A Nanobody on the Helix and Strand Face of a DUF2188 Domain

The surface covered by this nanobody is a mostly greasy patch where a helix lies beside the strands of a small domain. The target is a DUF2188 domain-containing protein from Phenylobacterium, and the chain shown may be only one domain of it. Structures and outcomes alike were computed, not measured: each comparison rests on how favorably a structure prediction model judged the variant's interface. Whether any of these designs really binds is unknown.

Target sequence: MSALIHFIVARSRHGWAVNVEADLLSEHADVREAREEAAMLAEATKRAGYASRFVDLSCEPPRDVEA

Starting nanobody sequence: QVQLVESGGSLVQPGGSLRLSCAASGRTRSVLTMGWFRQAPGKEREFVAAIILPLGRTNYADSAKGRFTLSRDNTKNTVYLQMNSLKPDDTAVYYCAAAKEVREEIPPSEVDYWGQGTQVTVSS

In silico complex, binder last:
């Protein structure tokens, strides 16, 4: 395993974003849906043999730049 | 619950190029890997290429490396297979495949959704 892959939940302009590293994957109106998706993606990625983590930044200030 | 529709199959001359498209519709959020298989007459369906959608990582069969490029459209659930330097041996029905798991190479038994196929014929 070379690099740790982060699936990140953060507040966005339109709700709650799920990102992989810096790339936006999806946005959700409900933070629970964002957390569920990010956790599922991290687990599916781990099952494939990658080092992967879910990172929950939903209590941080909104990230206002391109994901 | 996911439908896959291929397009772009055609008759081309050796050395030519084609671009295949696969559009996914329905409950596509569960799809984590998309790719292409092909089946020539009298042969088993074989893996060609796959992309892990959340990671953007591609993997190619040896027969495709250097000649085929798999990409995707981030605004649509569409993947593309750019096929260059085509040879008669590339003649086959090409099938789009989707899996609910992250896979670098999708075993045929783990494909969750298949498209109908599009015919590619490489012939003088």
């Amino acid at each position: 395993m070379s690099a740790l892959i982060h699936f990140i939940v953060a507040r966005s302009r339109h709700g709650w974003a799920v990102n992989v590293e810096a790339d936006l994957l999806s946005e959700h109106a409900d933070v629970r849906e964002a957390r569920e998706e990010a956790a599922m993606l991290a687990e599916a990625t781990k099952r494939a043999g990658y080092a992967s983590r879910f990172v929950d930044l939903s209590c941080e200030p909104p990230r206002d730049v391109e994901a | 619950q996911v439908q896959l529709v291929e397009s772009g199959g055609s008759l081309v001359q050796p050395g030519g190029s084609l671009r295949l498209s696969c559009a996914a519709s329905g409950r596509t959020r569960s799809v984590l890997t998309m790719g292409w298989f092909r089946q020539a007459p009298g042969k088993e369906r074989e893996f060609v290429a796959a992309i892990i959608l959340p990671l953007g990582r591609t993997n190619y069969a040896d027969s495709a490396k250097g000649r085929f490029t798999l990409s995707r459209d981030n605004t649509k659930n569409t993947v593309y297979l750019q096929m260059n330097s085509l040879k008669p041996d590339d003649t086959a029905v090409y099938y789009c495949a989707a899996a609910k798991e992250v896979r670098e190479e999708i075993p045929p038994s783990e494909v969750d959704y298949w498209g109908q196929g599009t015919q590619v014929t490489v012939s003088s």

Numbers run sequentially along each chain as shown, not by an antibody numbering scheme. On the target, the helix presents M40, L41, A44, T45, R47 and A48, the strands present I5, F7, V20, D23 and L25, and Y50 sits in a loop. Most of these side chains are nonpolar, with D23 and R47 as charged exceptions.

In the starting model, all three binding loops of the nanobody took part. L32 in CDR1 rested against target M40. In CDR2, I52 and R57 lay against Y50, P54 met L41, and L55 touched I5 and Y50. In CDR3, E101 formed a salt bridge with R47, V102 sat against A44 and A48, and E104 both hydrogen-bonded to Y50 and lay against it. This was the first working design, the one against which candidates were compared until another replaced it.

The first candidate combined I52T and R57I in CDR2 with V102S in CDR3. I52 and R57 had both touched target Y50, while V102 had filled in against A44 and A48. The trio was predicted to diminish binding greatly, and the working design stood. The model found no dependable placement for any of the three new side chains. Threonine and serine offer less greasy surface than isoleucine and valine, which may have contributed, but the shares of the three substitutions cannot be separated.

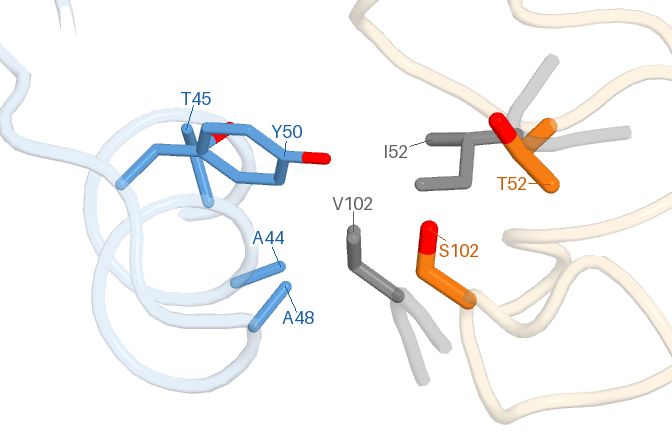
The old side chains in gray and the new ones in orange for I52T and V102S, near the target's A44, T45, A48 and Y50 in blue. The close-ups each come from a single predicted structure, whose polar contacts are dashed; the text counts only contacts that most of the models share.

The next candidate carried I52L alone, exchanging one greasy CDR2 side chain for another of the same size at the contact with target Y50. Predicted affinity was far lower, so I52 stayed. L52 had no reliable position in the model. Since leucine is as nonpolar as isoleucine, lost greasiness is an unlikely cause; the different branching of the side chain may matter here.

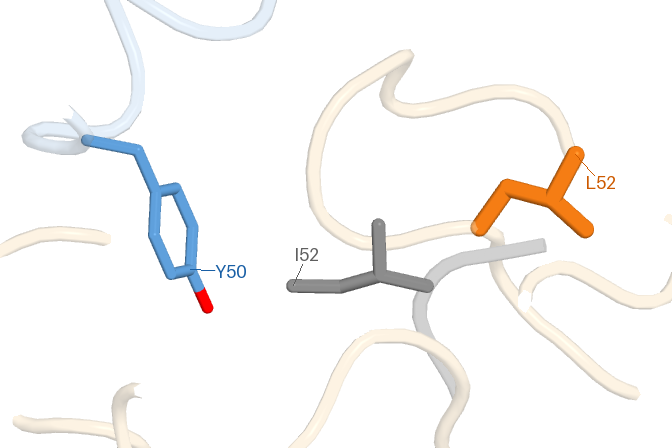
I52L beside Y50 of the target.

E101F changed a single CDR3 residue, the glutamate whose negative charge was paired with target R47. The candidate underperformed the working design in silico by a plain margin, and E101 was kept. The model did not place F101 with confidence. Phenylalanine has no charge to offer an arginine, so loss of the salt bridge is a likely reason.

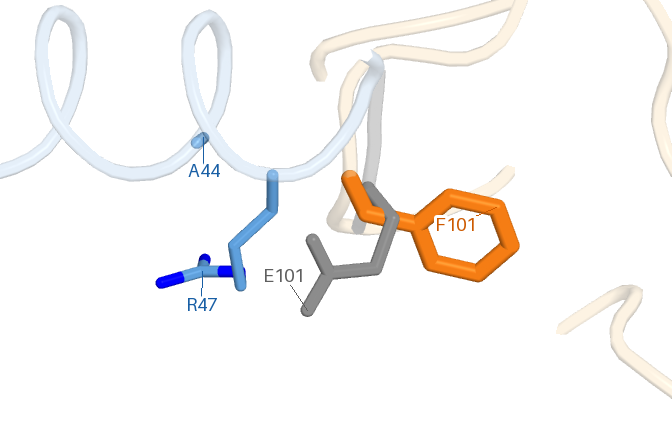
E101F, laid onto the earlier design's pose, with A44 and R47 of the target.

G56K put a long, positively charged side chain in CDR2 where glycine had none. G56 had made no steady contact with the target. The substitution was expected to help binding, clearly so, and K56 was carried forward in a new working design. K56 formed a salt bridge with target D23, an acidic strand residue that had no listed partner before. That pairing of opposite charges is the likeliest source of the predicted gain.

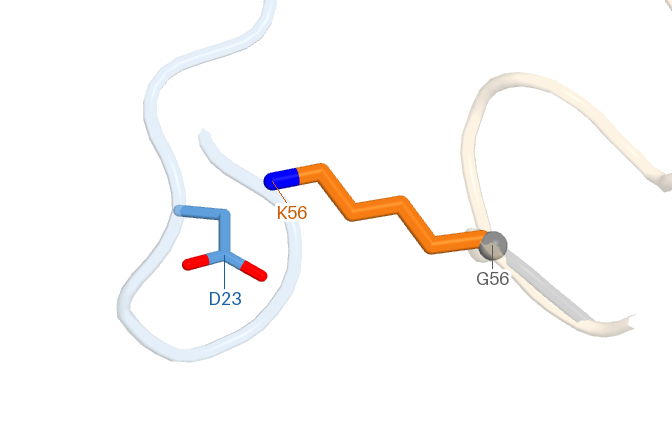
G56K near D23 of the target.

On this background, a candidate joined R29S in CDR1, P54I in CDR2 and E101Y in CDR3. R29 had only grazed target H28, P54 now lay against both L25 and L41, and E101 held its salt bridge with R47. Together the changes were predicted to hurt binding badly, and none was kept. All three new residues lacked a trustworthy placement. Tyrosine, like phenylalanine before it, cannot supply the negative charge that faced R47, though the effects of S29 and I54 remain mixed in with that loss.

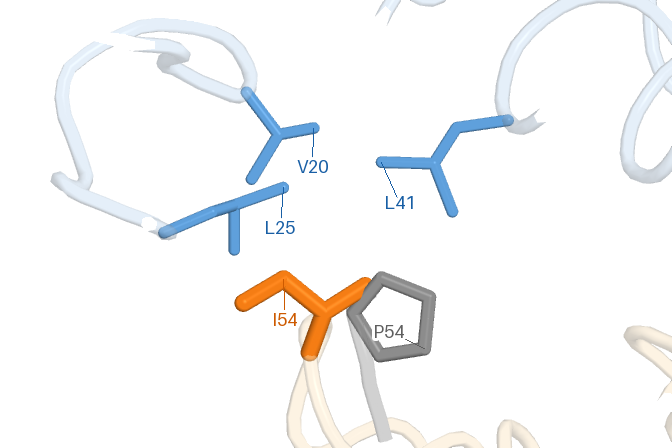
P54I, laid onto the earlier design's pose, with V20, L25 and L41 of the target.

Three neighbors in CDR2 changed together in P54D, L55W and K56R. Before the change, P54 touched target L25 and L41, L55 reached I5, F7 and Y50, and K56 was paired with D23. In silico, the candidate fell far short of the working design, which remained in place. None of the three replacements was positioned confidently. An acidic residue at 54 would face nonpolar leucines, a plausible penalty, but the result cannot be assigned to any one substitution.

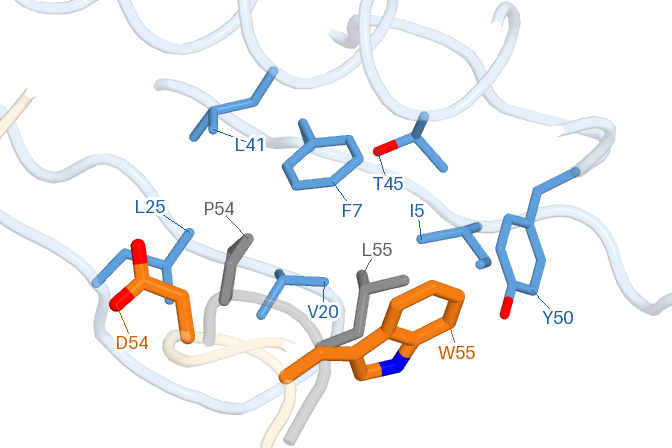
P54D and L55W, laid onto the earlier design's pose, among I5, F7, V20, L25, L41, T45 and Y50 of the target.

Another candidate spread its substitutions across the loops: L32D in CDR1, L55F in CDR2 and E104I in CDR3. L32 made marginal contact with target M40, L41 and A44, L55 sat against I5, F7 and Y50, and E104 both hydrogen-bonded to Y50 and lay against it. Predicted affinity dropped steeply, and the three original residues were retained. No clear pose emerged for the new side chains. Isoleucine cannot make a side-chain hydrogen bond and aspartate brings charge to a greasy area, so either could have contributed.

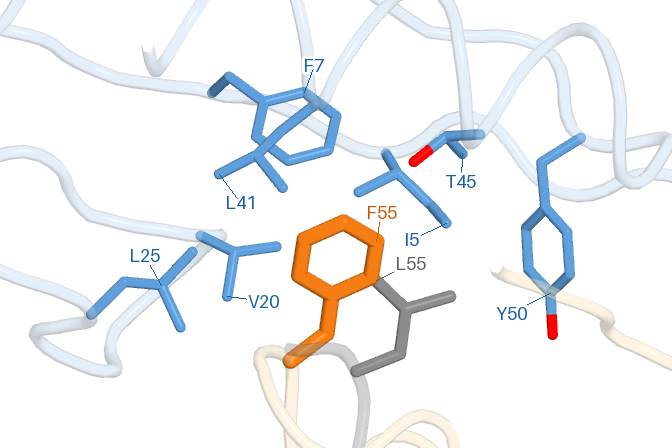
L55F among I5, F7, V20, L25, L41, T45 and Y50 of the target.

K56R then stood alone, replacing the CDR2 lysine paired with target D23 by arginine, which is also positively charged. The model predicted much weaker binding, and K56 was kept. R56 was not given a confident position. Both residues carry the charge that D23 would favor, so charge alone does not account for the result, and the contacts do not supply another explanation.

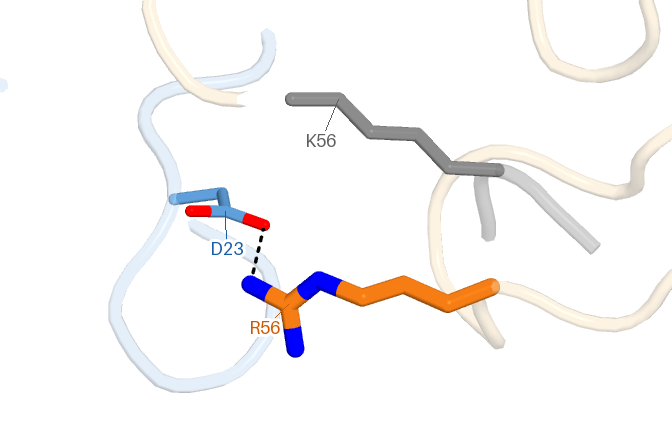
K56R near D23 of the target.

L55W and R57L in CDR2 were combined with E104W in CDR3. L55 had touched target I5, F7 and Y50; R57 had lain against Y50; and E104 had contributed both a hydrogen bond and packing there. The combination was expected to hurt binding severely, leaving the working design unchanged. The model could not settle any of the new residues. Two bulky tryptophans may have been hard to fit around Y50, but the trio leaves that untested.

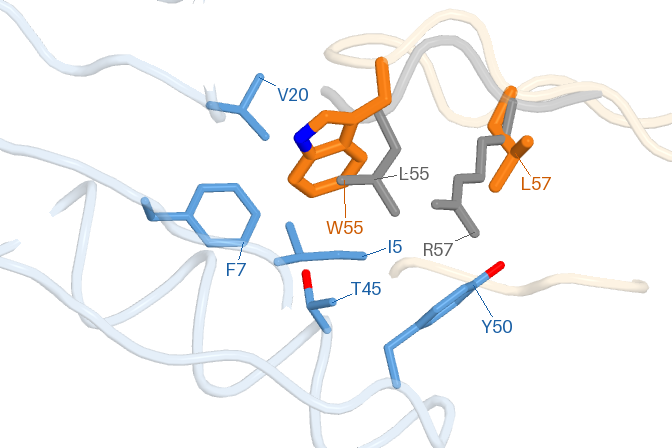
L55W and R57L, laid onto the earlier design's pose, with I5, F7, V20, T45 and Y50 of the target.

P54H replaced the CDR2 proline resting on target L25 and L41 with a side chain that is both aromatic and polar. This candidate outperformed the working design in silico by a plain margin, and H54 joined K56 in the new one. H54 kept both leucine contacts, added F7, and formed a hydrogen bond to T45. Elsewhere, the nanobody's R29 gained a salt bridge with E37. Histidine's ability to pack and hydrogen-bond at once probably helped, as the new pairing at R29 may have done.

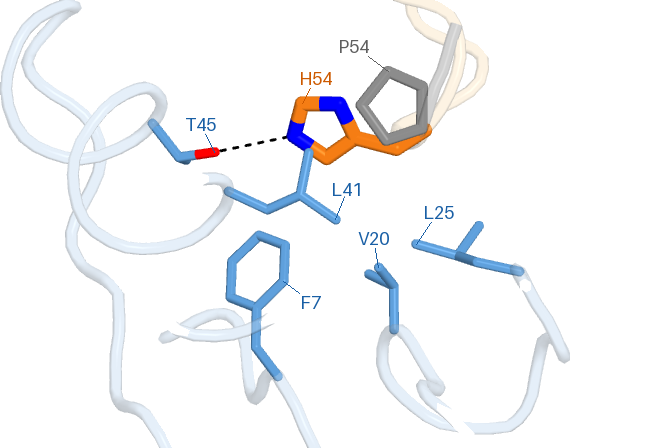
P54H among F7, V20, L25, L41 and T45 of the target.

With both of those residues in place, one candidate made three CDR2 changes: I52T, H54T and K56L. I52 touched target Y50, H54 spanned F7, L25 and L41 while hydrogen-bonding to T45, and K56 now made only slight contact with D23. Predicted binding was far weaker, and all three substitutions were dropped. None of the new side chains had a firm placement. Threonine lacks histidine's aromatic ring and leucine lacks lysine's charge, but the separate costs are unknown.

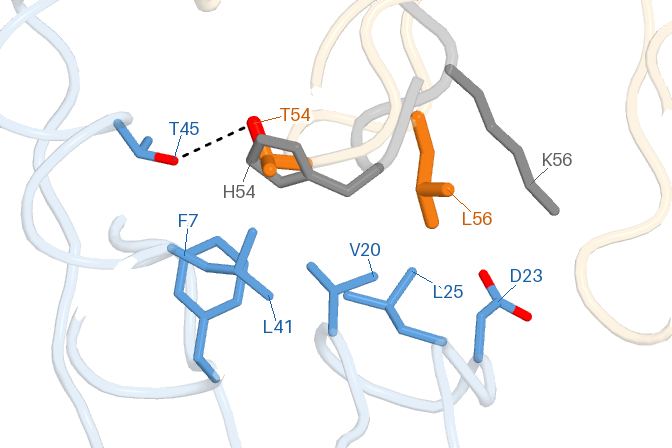
H54T and K56L with F7, V20, D23, L25, L41 and T45 of the target.

R29W in CDR1, I52V in CDR2 and E104Q in CDR3 formed the next combination. In the working design, R29 was paired with target E37, I52 lay on Y50, and E104 both packed against and hydrogen-bonded to Y50. The trio was predicted to diminish binding, though less drastically than many earlier combinations, and was not adopted. W29 made no steady contact, V52 only brushed Y50, and Q104 kept its packing but not its hydrogen bond. L32 also lost its contact with M40. Weaker holds on Y50 and the missing charge at 29 are both reasonable contributors.

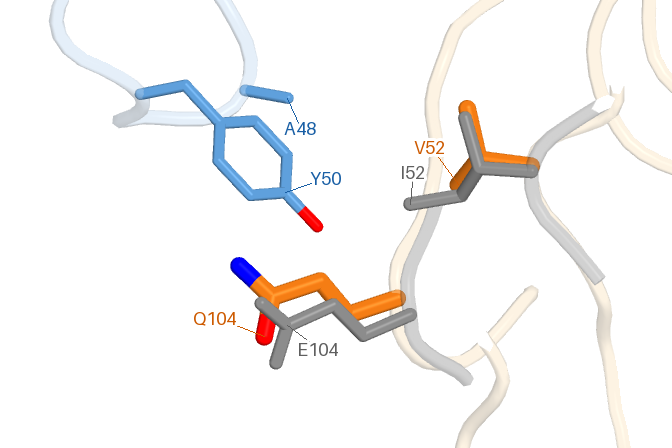
I52V and E104Q near A48 and Y50 of the target.

R29Y, L55I and E101L touched all three binding loops. Beforehand, R29 and E101 formed salt bridges with target E37 and R47, while L55 lay against I5 and Y50. The combination was expected to cut affinity sharply, and the working design was retained. I55 still touched I5 and Y50, but Y29 and L101 made no steady contact, and L32 again came away from M40. The loss of two charged pairings is a likely part of the cost, although the substitutions were not tested separately here.

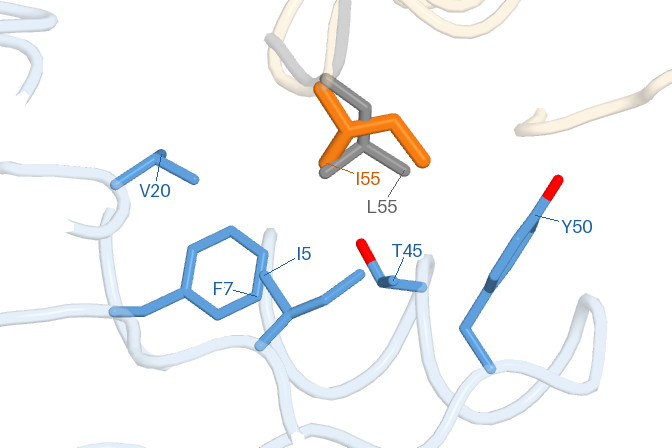
L55I with I5, F7, V20, T45 and Y50 of the target.

All three changes in I52Y, R57Y and E104S fell around target Y50. I52 lay against that tyrosine, and both R57 and E104 combined packing with a hydrogen bond to it. In silico, this candidate did much worse than the working design, and the original residues stayed. The new side chains had no well-defined positions. Two added tyrosines may have crowded the area, but the contacts do not show which change mattered most.

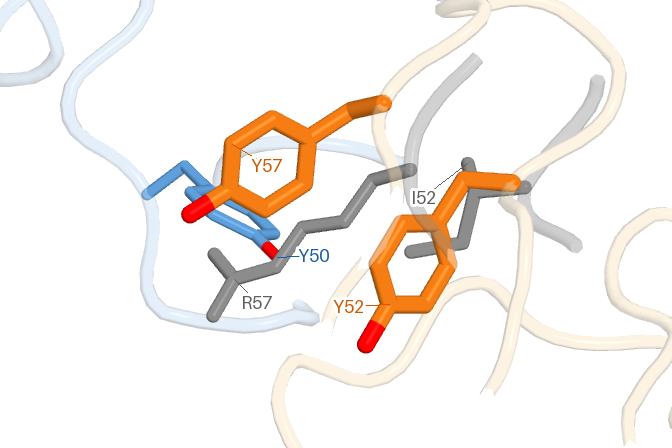
I52Y and R57Y around Y50 of the target.

L32I exchanged one greasy CDR1 side chain for another where L32 touched target M40. Predicted affinity was plainly lower, so L32 remained. I32 moved its contact to L41, and the salt bridge between the nanobody's R29 and target E37 disappeared. Because greasy contact persisted at position 32, the lost charge pairing nearby is a possible reason, but not a proven one.

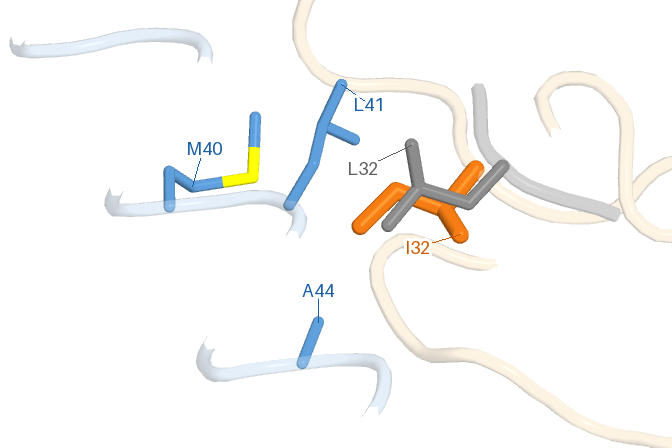
L32I beside M40, L41 and A44 of the target.

I52L returned, this time alongside H54 and K56, with I52 again resting on target Y50. Binding was once more predicted to be far weaker, and isoleucine was kept. Here the model did place L52 against Y50, so simple loss of that contact cannot explain the drop. A preference for isoleucine's shape remains possible, but the listed contacts do not establish it.

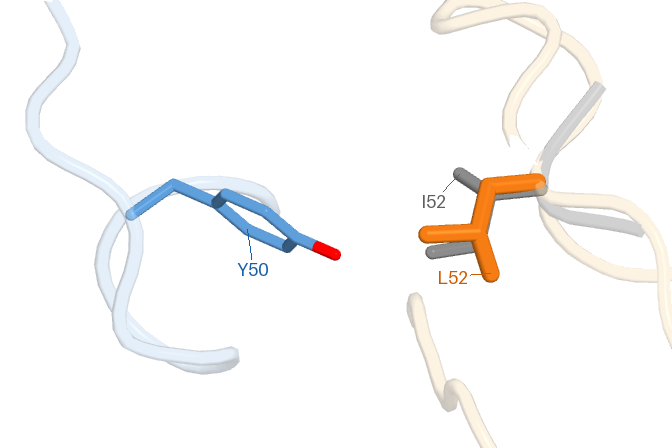
I52L in the later design, beside Y50 of the target.

L55D replaced the CDR2 leucine that touched target I5 and Y50 with a short, negatively charged side chain. The model expected this single substitution to hurt binding greatly, and L55 was preserved. D55 had no confident placement. Putting a charge where a greasy side chain had met nonpolar I5 is the probable difficulty.

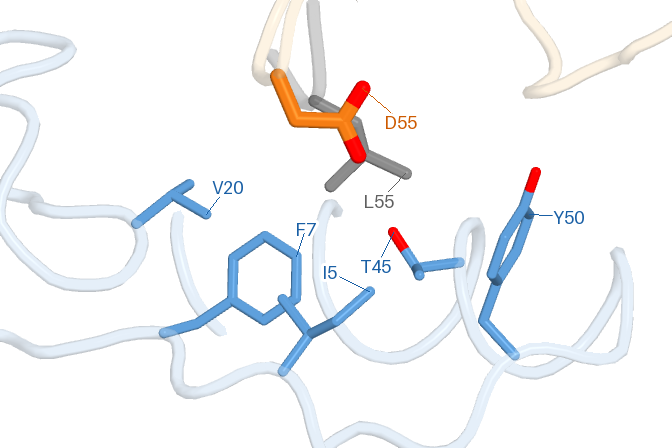
L55D, laid onto the earlier design's pose, with I5, F7, V20, T45 and Y50 of the target.

M34V in CDR1, R57K in CDR2 and E104D in CDR3 made up another candidate. M34 had no steady target contact, whereas R57 and E104 each packed against and hydrogen-bonded to Y50. The combination was predicted to boost binding by a plain margin, and V34, K57 and D104 all entered the working design. V34 still made no steady contact. K57 kept both kinds of contact with Y50, D104 kept only the hydrogen bond, and L32 lost its contact with M40. The two contacting substitutions preserved charge, which may explain why they were tolerated, but the contacts do not show where the gain came from.

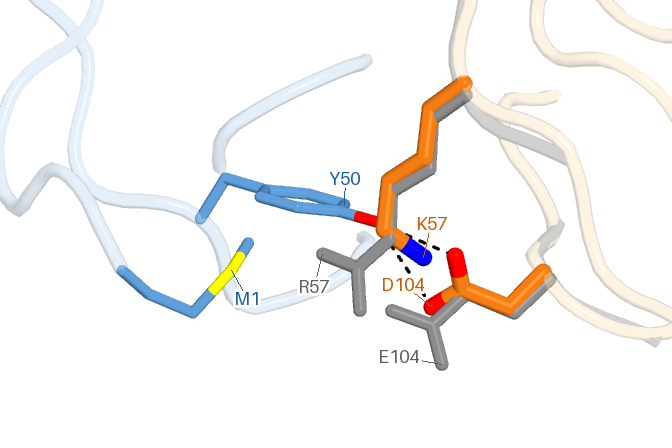
R57K and E104D near M1 and Y50 of the target.

That candidate was the overall best, carrying M34V, P54H, G56K, R57K and E104D relative to the start. Its predicted binding was far stronger than the starting design's, though the modelled interface earned only moderate confidence.

Final nanobody sequence: QVQLVESGGSLVQPGGSLRLSCAASGRTRSVLTVGWFRQAPGKEREFVAAIILHLKKTNYADSAKGRFTLSRDNTKNTVYLQMNSLKPDDTAVYYCAAAKEVRDEIPPSEVDYWGQGTQVTVSS

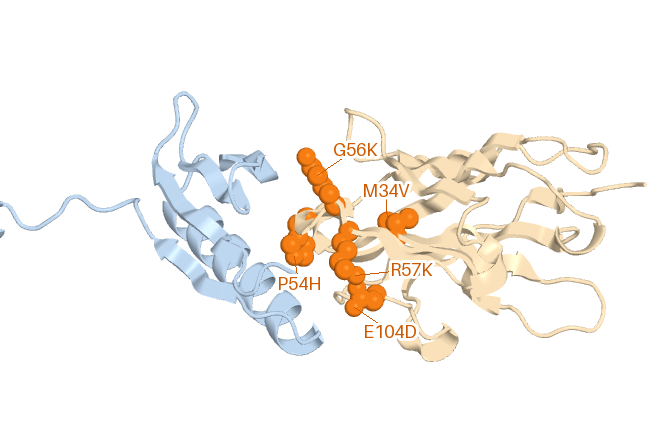
The whole final complex, with the target in pale blue, the nanobody in pale orange, and the side chains that differ from the start as orange spheres.

What this target wants from a binder, as far as the predictions show, is a greasy core edged with well-placed charge. Around target Y50, they favor isoleucine at 52: leucine alone was strongly disfavored twice, and every other replacement there came in a losing combination. They also favor leucine at 55, where aspartate alone was costly; the larger aromatic residues and isoleucine fared poorly only in company, so their own effects are unsettled. Lysine at 57 and aspartate at 104 keep hydrogen bonds to Y50 and belong to the best design, but their individual value was never isolated.

Beside the helix and strands, histidine at 54 is favored for joining greasy contacts with F7, L25 and L41 to a hydrogen bond with T45. Lysine at 56 suits acidic D23, and arginine is not a safe stand-in despite its like charge. Glutamate at 101 suits basic R47; phenylalanine alone was worse, and the other uncharged replacements appeared only in losing combinations. Leucine at 32 is preferred over isoleucine, while valine at 102 fits the small A44, T45 and A48, with serine there tested only in a group. The predictions therefore favor keeping I52, L55 and E101, adding H54 and K56, and avoiding two things above all: charge in the greasy contact at 55, and the assumption that a chemically similar residue will serve equally well.